# Reworking a minibinder against a DUF7674 protein

The starting design is a 73-residue helical minibinder that rests its first and third helices against a DUF7674 domain-containing protein from Paenibacillaceae. All structures and changes in binding here are computed predictions, not measurements.

Target: MSAWRRIGLELFYDLRFQFNEKEDSIYSLLVWLRDRLVEAHRNKDWKEQDKIYNYAEWCFNQYRRSPYLNNAICVGFYEHLVQDEMTLQAIPYKIKPYIFEAVRTLFEWMLSQQEGKYKELLEEYNKVNNTDFEN

Starting binder: MELTEYDKLRQKLEEILKKHGLPGNSPDVNEEVLEKIERLFEEILEVAPPDRVEYIKAKFKYVKAKIRRALAR

The two are predicted to dock like this:
């Protein structure tokens, strides 16, 4: 059993009953967790939020063992944080600078049709994290 | 920044999903919306880079299941 599957299904124990080892992948899990994250923000469930963001960070940091898993977390999780207003507003508080640096071009891409939105994100991120990321 | 055909279609998909409250708990959907979204996912898969195909397939499966569950009510 892969580490990401073992850890993910231990952290989100109820998902064991819907996860099909032959049909589901890391991307299935990430799609389910994104929906769960939006709900956790709506309900102000800070513990669930942190559990999900911490799992994502663990996946991101597996690049030596699994470049596949690192890419999956970028494409299937981080990239989509800008698609919901609550998770967009959370990026400066939940996404550490080393991750933000790695994925910010995905945020720019996803926001490219919304005039000024990426600039707003950069400004707020820099303010909160005392960084100097430039457009 | 140059948008690929994949990127344009993917942005269109996200706009349509948001318009209909997907994948939320109370989507505003009917059979016409389902058909429109299915066609769009198929178009996206035709042009998707290899490293995006698995993500798009997983999202398609999940979104379709959400719509069908809502229509069954």
């Amino acid at each position: 059993m892969s580490a990401w599957r073992r850890i993910g299904l231990e952290l989100f124990y109820d998902l064991r009953f819907q996860f099909n080892e032959k049909e589901d992948s890391i991307y299935s899990l990430l799609v389910w967790l994104r929906d769960r994250l939006v709900e956790a923000h709506r309900n102000k469930d800070w513990k669930e939020q942190d559990k999900i963001y911490n799992y994502a960070e663990w996946c991101f940091n597996q690049y030596r063992r699994s470049p596949y898993l690192n890419n999956a977390i970028c494409v299937g999780f981080y990239e989509h944080l800008v698609q919901d207003e609550m998770t967009l507003q959370a990026i400066p508080y939940k996404i550490k600078p080393y991750i933000f640096e790695a994925v910010r071009t995905l945020f720019e891409w996803m926001l490219s049709q919304q005039e000024g939105k990426y600039k707003e994100l950069l400004e707020e991120y820099n303010k909160v994290n005392n960084t100097d990321f430039e457009n | 920044m140059e948008l690929t055909e994949y990127d344009k279609l993917r942005q269109k998909l996200e706009e349509i999903l948001k318009k209909h409250g997907l994948p939320g708990n109370s989507p505003d959907v009917n059979e016409e919306v389902l058909e429109k979204i299915e066609r769009l996912f198929e178009e996206i898969l035709e042009v998707a880079p290899p490293d995006r195909v698995e993500y798009i397939k997983a999202k398609f499966k999940y979104v379709k299941a959400k719509i069908r569950r809502a229509l069954a009510r």

On the binder's third helix, Tyr55 lies against target Tyr27, Gly76 and His80, and Tyr62 against target Val31, Trp32 and Asp35. Nearby binder lysines pair with acidic target residues, while the first helix reaches target Glu79, Gln83 and Trp109. Every replacement is made in the binder, on the best design so far: the current lead.

## Leu3 to Met, Glu14 to Ser, Arg52 to Asn

Leu3 touches target Gln113, and first-helix Glu14 touches Gln83. Loop residue Arg52 meets target Val75 and forms a salt bridge with Glu79.

The candidate scores far below the start, with no reliable placement on the target. Losing the salt bridge may contribute, though the three effects cannot be separated.

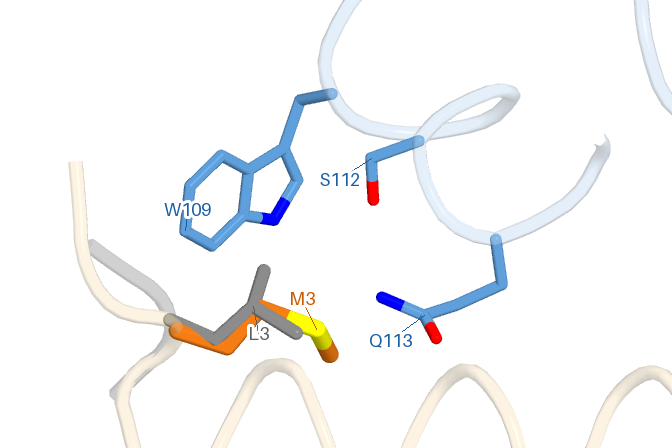
Leu3 to Met, overlaid on the earlier pose near target Trp109 and Gln113, with the old side chain gray, the new orange and the target blue. Each close-up shows one of several predicted models, with close polar atoms joined by dashes; only those that persist from model to model count as bonds in the text.

## Glu2 to Gln, Glu54 to Asp, Ala58 to Leu

Glu2 has no lasting contact. On the third helix, Glu54 and Ala58 touch target Tyr27, and Glu54 hydrogen-bonds to target Tyr68.

This set lands far below the start and has no convincing pose. Aspartate may be too short, or leucine may crowd Tyr27.

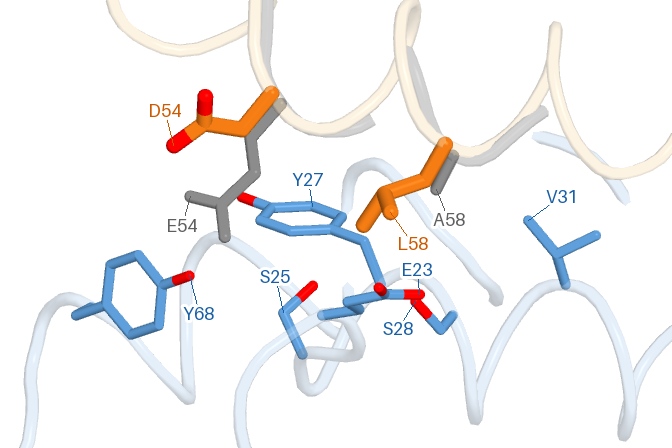
Ala58 to Leu and Glu54 to Asp, overlaid near target Tyr27 and Tyr68.

## Leu3 to Thr

Leu3, in the opening loop, rests against target Gln113.

Threonine scores above the start, giving a new lead. It keeps that contact, while binder Tyr6 and Arg52 gain packing against target Trp109. A small polar side chain probably suits the glutamine's amide, to which it can hydrogen-bond.

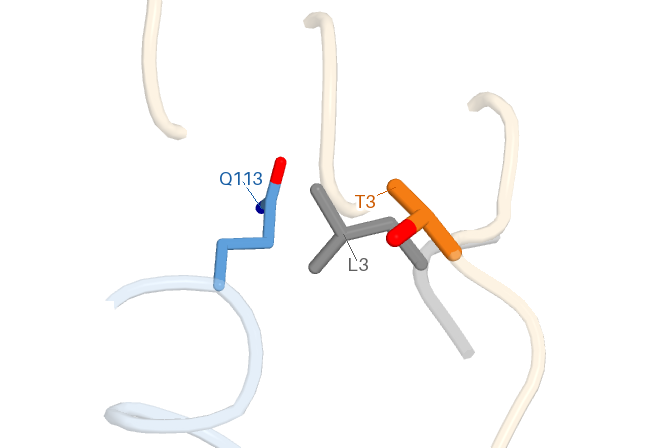
Leu3 to Thr beside target Gln113, with the old binder overlaid on the new pose.

## Lys59 to Tyr, Tyr62 to Phe

On the third helix, Lys59 sits near target Arg34, another positive charge. Tyr62 touches target Val31 and Trp32 and hydrogen-bonds to Asp35.

The pair scores above the current lead and is carried forward. Tyr59 lies against target Val31 and Arg34, and Phe62 keeps the ring contacts without the hydrogen bond. Arg34 also gains a salt bridge with binder Glu14 and a hydrogen bond with binder Tyr55. Relief of charge repulsion is plausible, although neither replacement is tested alone.

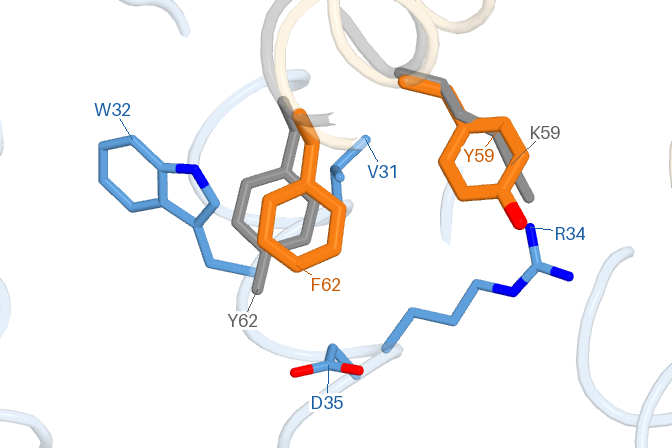
Lys59 to Tyr and Tyr62 to Phe beside target Val31, Trp32, Arg34 and Asp35.

## Pro23 to Ile, Glu46 to Lys

Loop residue Pro23 grazes target Asp35, while Glu46, on the second helix, has no steady partner.

The result falls below the current lead. Ile23 reaches target Val38, and the loop's backbone bonds to Asp35, Glu39 and Arg42. However, binder Tyr55 and Tyr59 lose contacts with target Arg34, which may outweigh those gains.

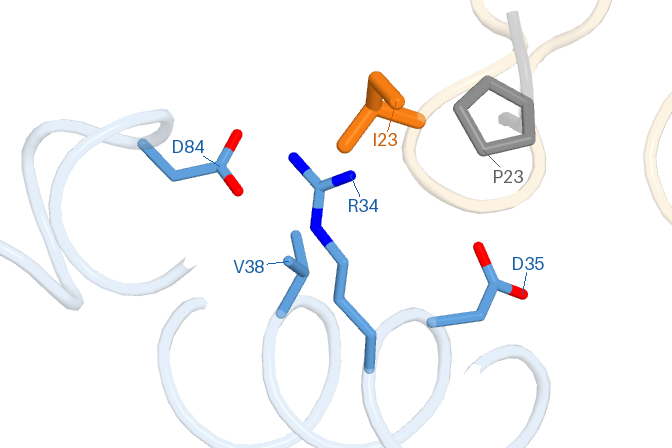
Pro23 to Ile near target Arg34, Asp35 and Val38.

## Thr3 to Leu, Gln11 to Ile

Thr3 and first-helix Gln11 both touch target Gln113, the threonine also hydrogen-bonding to it.

Together the replacements score below the current lead. Both still touch Gln113, and Leu3 reaches target Trp109, but binder Tyr6 and Arg52 lose that tryptophan. Giving up threonine's hydroxyl is a likely cost.

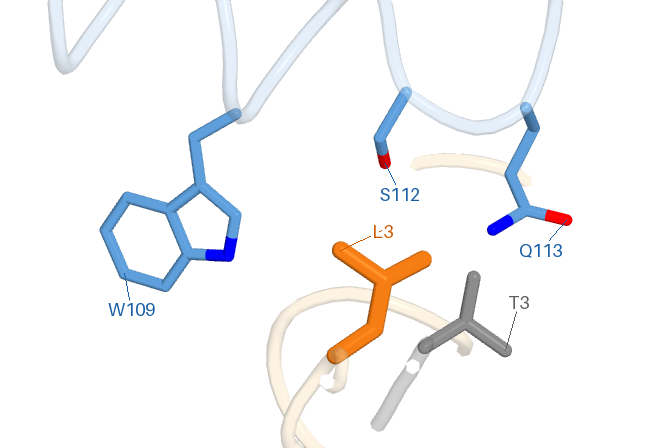
Thr3 to Leu near target Trp109, Ser112 and Gln113.

## Asp7 to Asn, Tyr55 to Trp

First-helix Asp7 hydrogen-bonds to target Trp109. Tyr55 sits among target Tyr27, Val31, Gly76 and His80 and bonds to Arg34.

This candidate scores about level with the current lead, which stays. Asn7 bonds to the backbone of Trp109, and Trp55 keeps the same packing while bonding to the backbone of Gly76. The site seems to accept a larger aromatic ring.

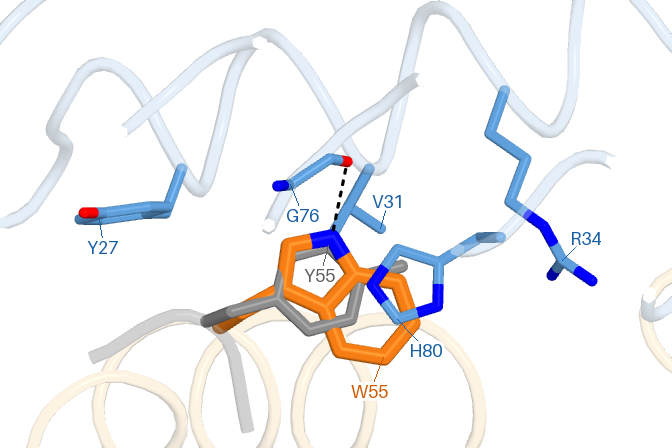
Tyr55 to Trp among target Tyr27, Val31, Gly76 and His80.

## Tyr55 to Ile, Tyr59 to Asp, Lys61 to His

The two tyrosines cover the target around Val31 and Arg34, and Lys61 forms salt bridges with target Glu23 and Asp24.

The score drops far below the current lead, and no dependable pose emerges. Removing both rings and a positive charge probably strips away too much of the third helix's contact surface.

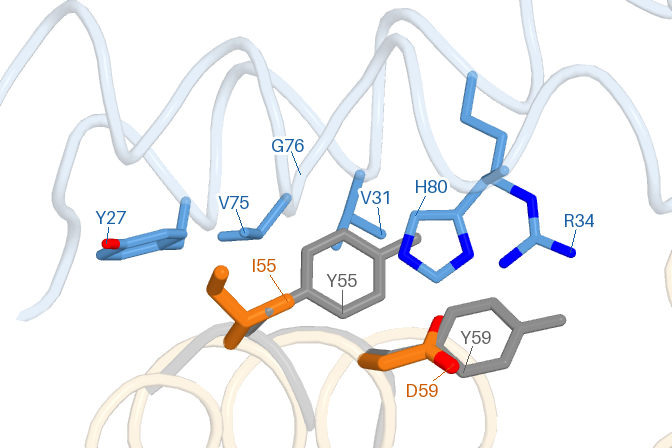
Tyr55 to Ile and Tyr59 to Asp, overlaid near target Tyr27, Val31 and Arg34.

## Arg10 to Trp, Tyr55 to Asn

First-helix Arg10 leans on target Met110, while Tyr55 spans target Tyr27 and His80.

This pair comes in far below the current lead, its placement uncertain. Asparagine likely cannot fill the ring's space, though the bulky tryptophan could also interfere.

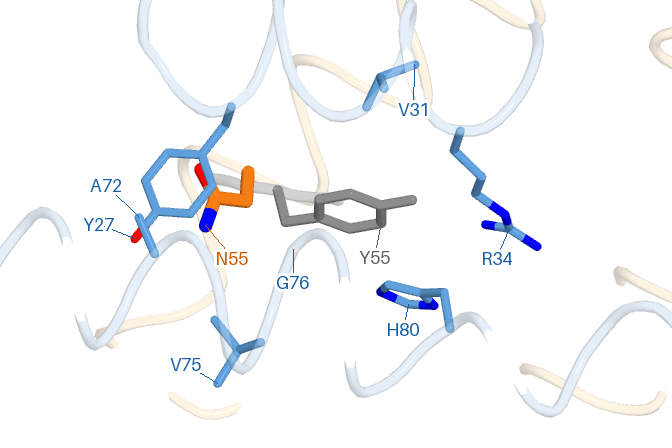
Tyr55 to Asn, overlaid near target Tyr27, Gly76 and His80.

## Asp7 to Tyr, Glu14 to Trp, Arg52 to Met

Asp7 bonds to target Trp109. Glu14 and Arg52 form salt bridges with target Arg34 and Glu79, respectively.

The candidate scores far below the current lead. Tyr7 touches target Trp109 and Met110, Trp14 meets target Gln83 and Asp84, and Met52 retains target Val75. Both salt bridges are gone, suggesting that added bulk is a poor substitute for paired charges here.

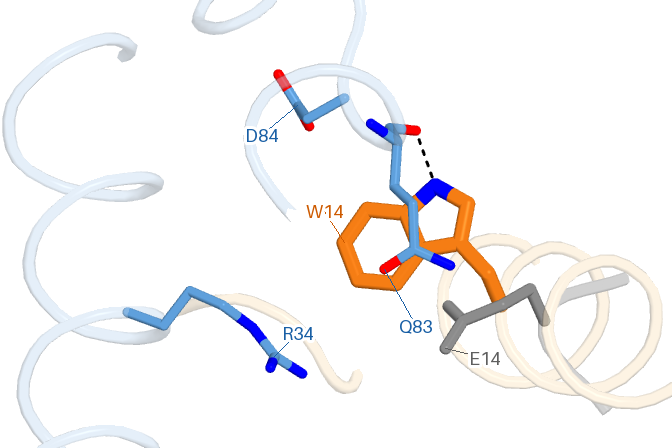
Glu14 to Trp near target Arg34, Gln83 and Asp84.

## Pro23 to Ile

Pro23, in glancing contact with target Asp35, now changes alone.

Isoleucine scores below the current lead. Its backbone bonds to target Arg42, but binder Tyr59 again loses its packing against target Arg34. Removing the rigid proline may shift the loop at the expense of neighboring contacts.

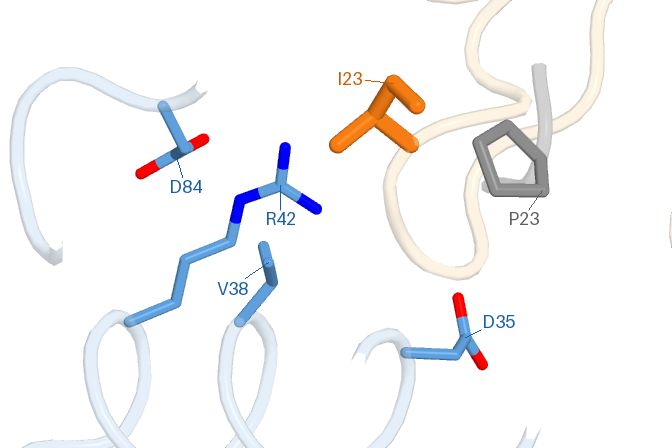
Pro23 to Ile near target Asp35, Val38 and Arg42.

## Ser26 to Thr

Ser26, in the same loop, has no sustained target contact.

The score is essentially unchanged, and the current lead stands. Threonine finds no partner either, so its extra methyl group probably matters little.

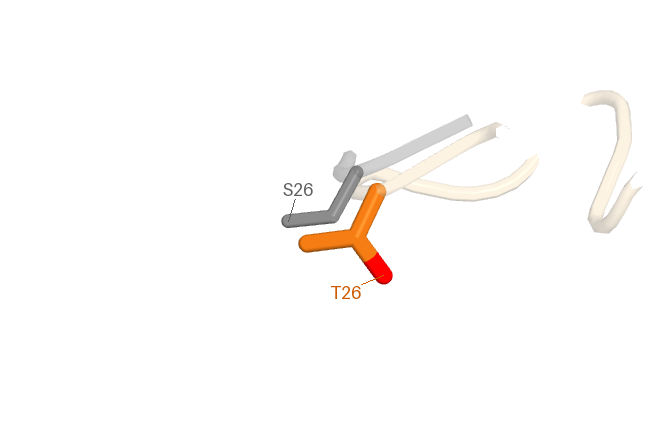
Ser26 to Thr, with no target residue close enough to draw.

## Lys8 to Leu, Ala58 to Met, Tyr59 to Pro

First-helix Lys8 lacks a regular partner. Ala58 touches target Tyr27, and Tyr59 touches target Val31 and Arg34.

These replacements put the candidate far below the current lead, without a trustworthy pose. Proline may disrupt the third helix, and methionine may not fit where alanine does.

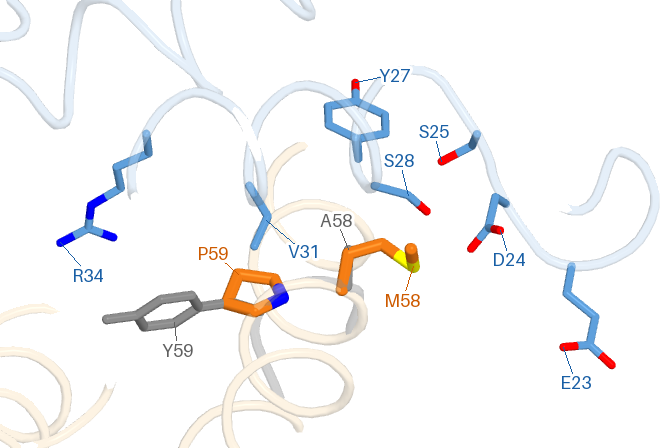
Ala58 to Met and Tyr59 to Pro, overlaid near target Tyr27, Val31 and Arg34.

## Thr3 to Leu, Gln11 to Ile, Ser26 to Thr

Thr3 and Gln11 contact target Gln113, while Ser26 lies off the interface.

The trio scores below the current lead. As before, the hydrogen bond to Gln113 disappears and binder Tyr6 and Arg52 lose target Trp109, again pointing to the value of threonine at position 3.

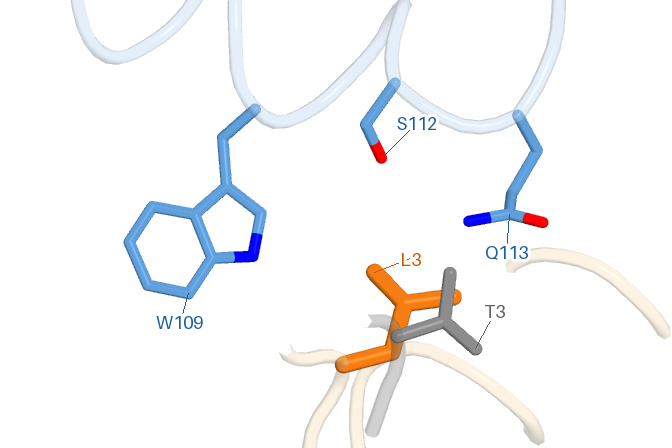
Thr3 to Leu beside target Trp109, Ser112 and Gln113.

## Arg69 to Ala

Arg69, late in the third helix, makes no persistent target contact.

Alanine scores roughly even with the current lead and is not adopted. It also stays clear of the target, so the long charged side chain appears dispensable.

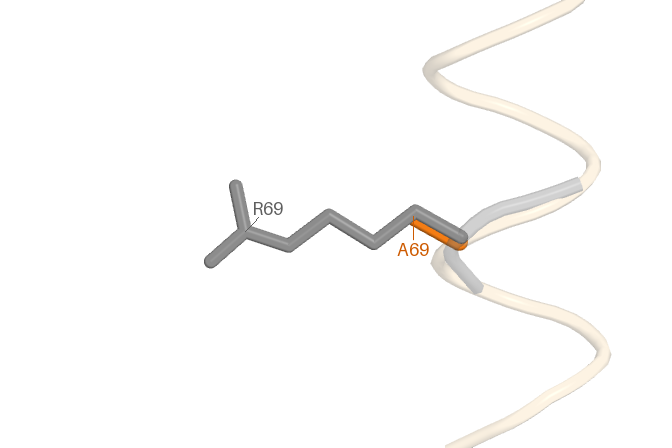
Arg69 to Ala, with no target residue near enough to show.

## Gln11 to Arg, Glu54 to Lys

Gln11 touches target Gln113. Glu54 rests on target Tyr27 and hydrogen-bonds to Tyr68.

The pair falls far below the current lead, with no credible pose. Lysine cannot accept a hydrogen bond as glutamate does, which may matter, but the arginine could share the blame.

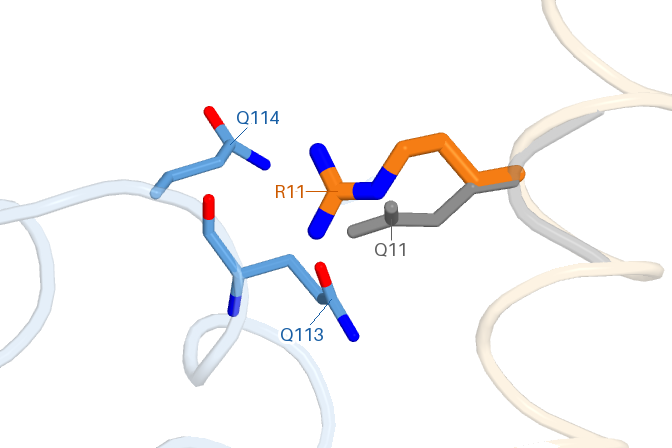
Gln11 to Arg, overlaid near target Gln113 and Gln114.

## Gln11 to Ile, Leu22 to Val, Pro23 to Ile

Gln11 meets target Gln113. In the loop, Leu22 has no stable contact and Pro23 skims target Asp35.

This combination scores above the current lead and replaces it. Ile11 keeps Gln113, Val22 brushes Asp35, and Ile23 settles against target Val38. The backbone of binder Gly24 bonds to target Asp35 and Arg42, and binder Asn25 also touches that arginine. Binder Asp7 loses its bond to target Trp109, and some tyrosine contacts with target Arg34 go too.

Valine may help seat the loop, since both isoleucines appear earlier only in lower-scoring candidates. But it is never tested alone, and similar loop contacts accompany an earlier loss, so contacts do not fully explain the gain.

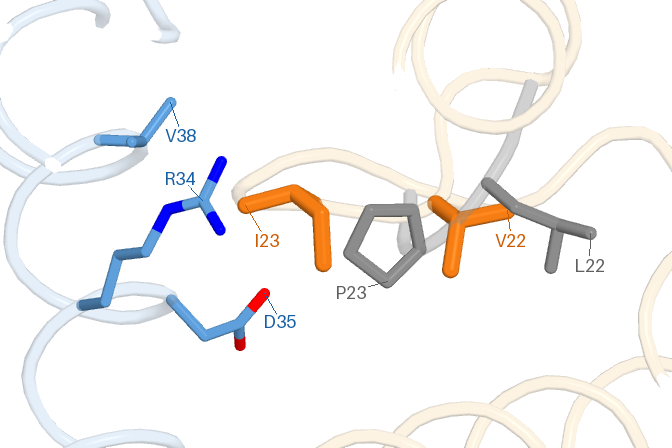
Pro23 to Ile and Leu22 to Val near target Arg34, Asp35 and Val38.

## What this target wants from a binder

That last candidate is the best overall and scores far above the start. It carries Leu3 to Thr, Gln11 to Ile, Leu22 to Val, Pro23 to Ile, Lys59 to Tyr and Tyr62 to Phe.

Final binder: METTEYDKLRIKLEEILKKHGVIGNSPDVNEEVLEKIERLFEEILEVAPPDRVEYIKAYFKFVKAKIRRALAR

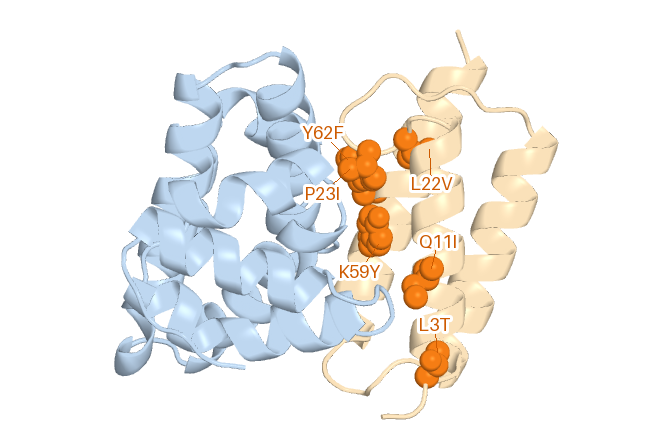
The final complex, with the target pale blue, the binder pale orange and side chains changed from the start as orange spheres.

The predictions favor an aromatic face on the third helix: tyrosine or tryptophan at 55 against target Tyr27 and His80, Tyr59 by target Val31 and Arg34, and Phe62 by target Trp32, with a small alanine at 58. Around it they favor complementary charges, pairing binder Glu14 with target Arg34, Arg52 with Glu79, Lys61 with Glu23 and Asp24, and Lys66 with Asp35. Binder Glu54 stays beside target Tyr27.

At the edges, they favor a small polar residue at 3 for target Gln113, and branched hydrophobic residues at 11, 22 and 23 taken together. Changes at 26 and 69 make little difference.

They argue against leucine at 3 and isoleucine alone at 23. Judging from combined replacements, they also disfavor removing the central rings or salt bridges, enlarging position 58, reversing the charge at 54, and putting proline in the third helix.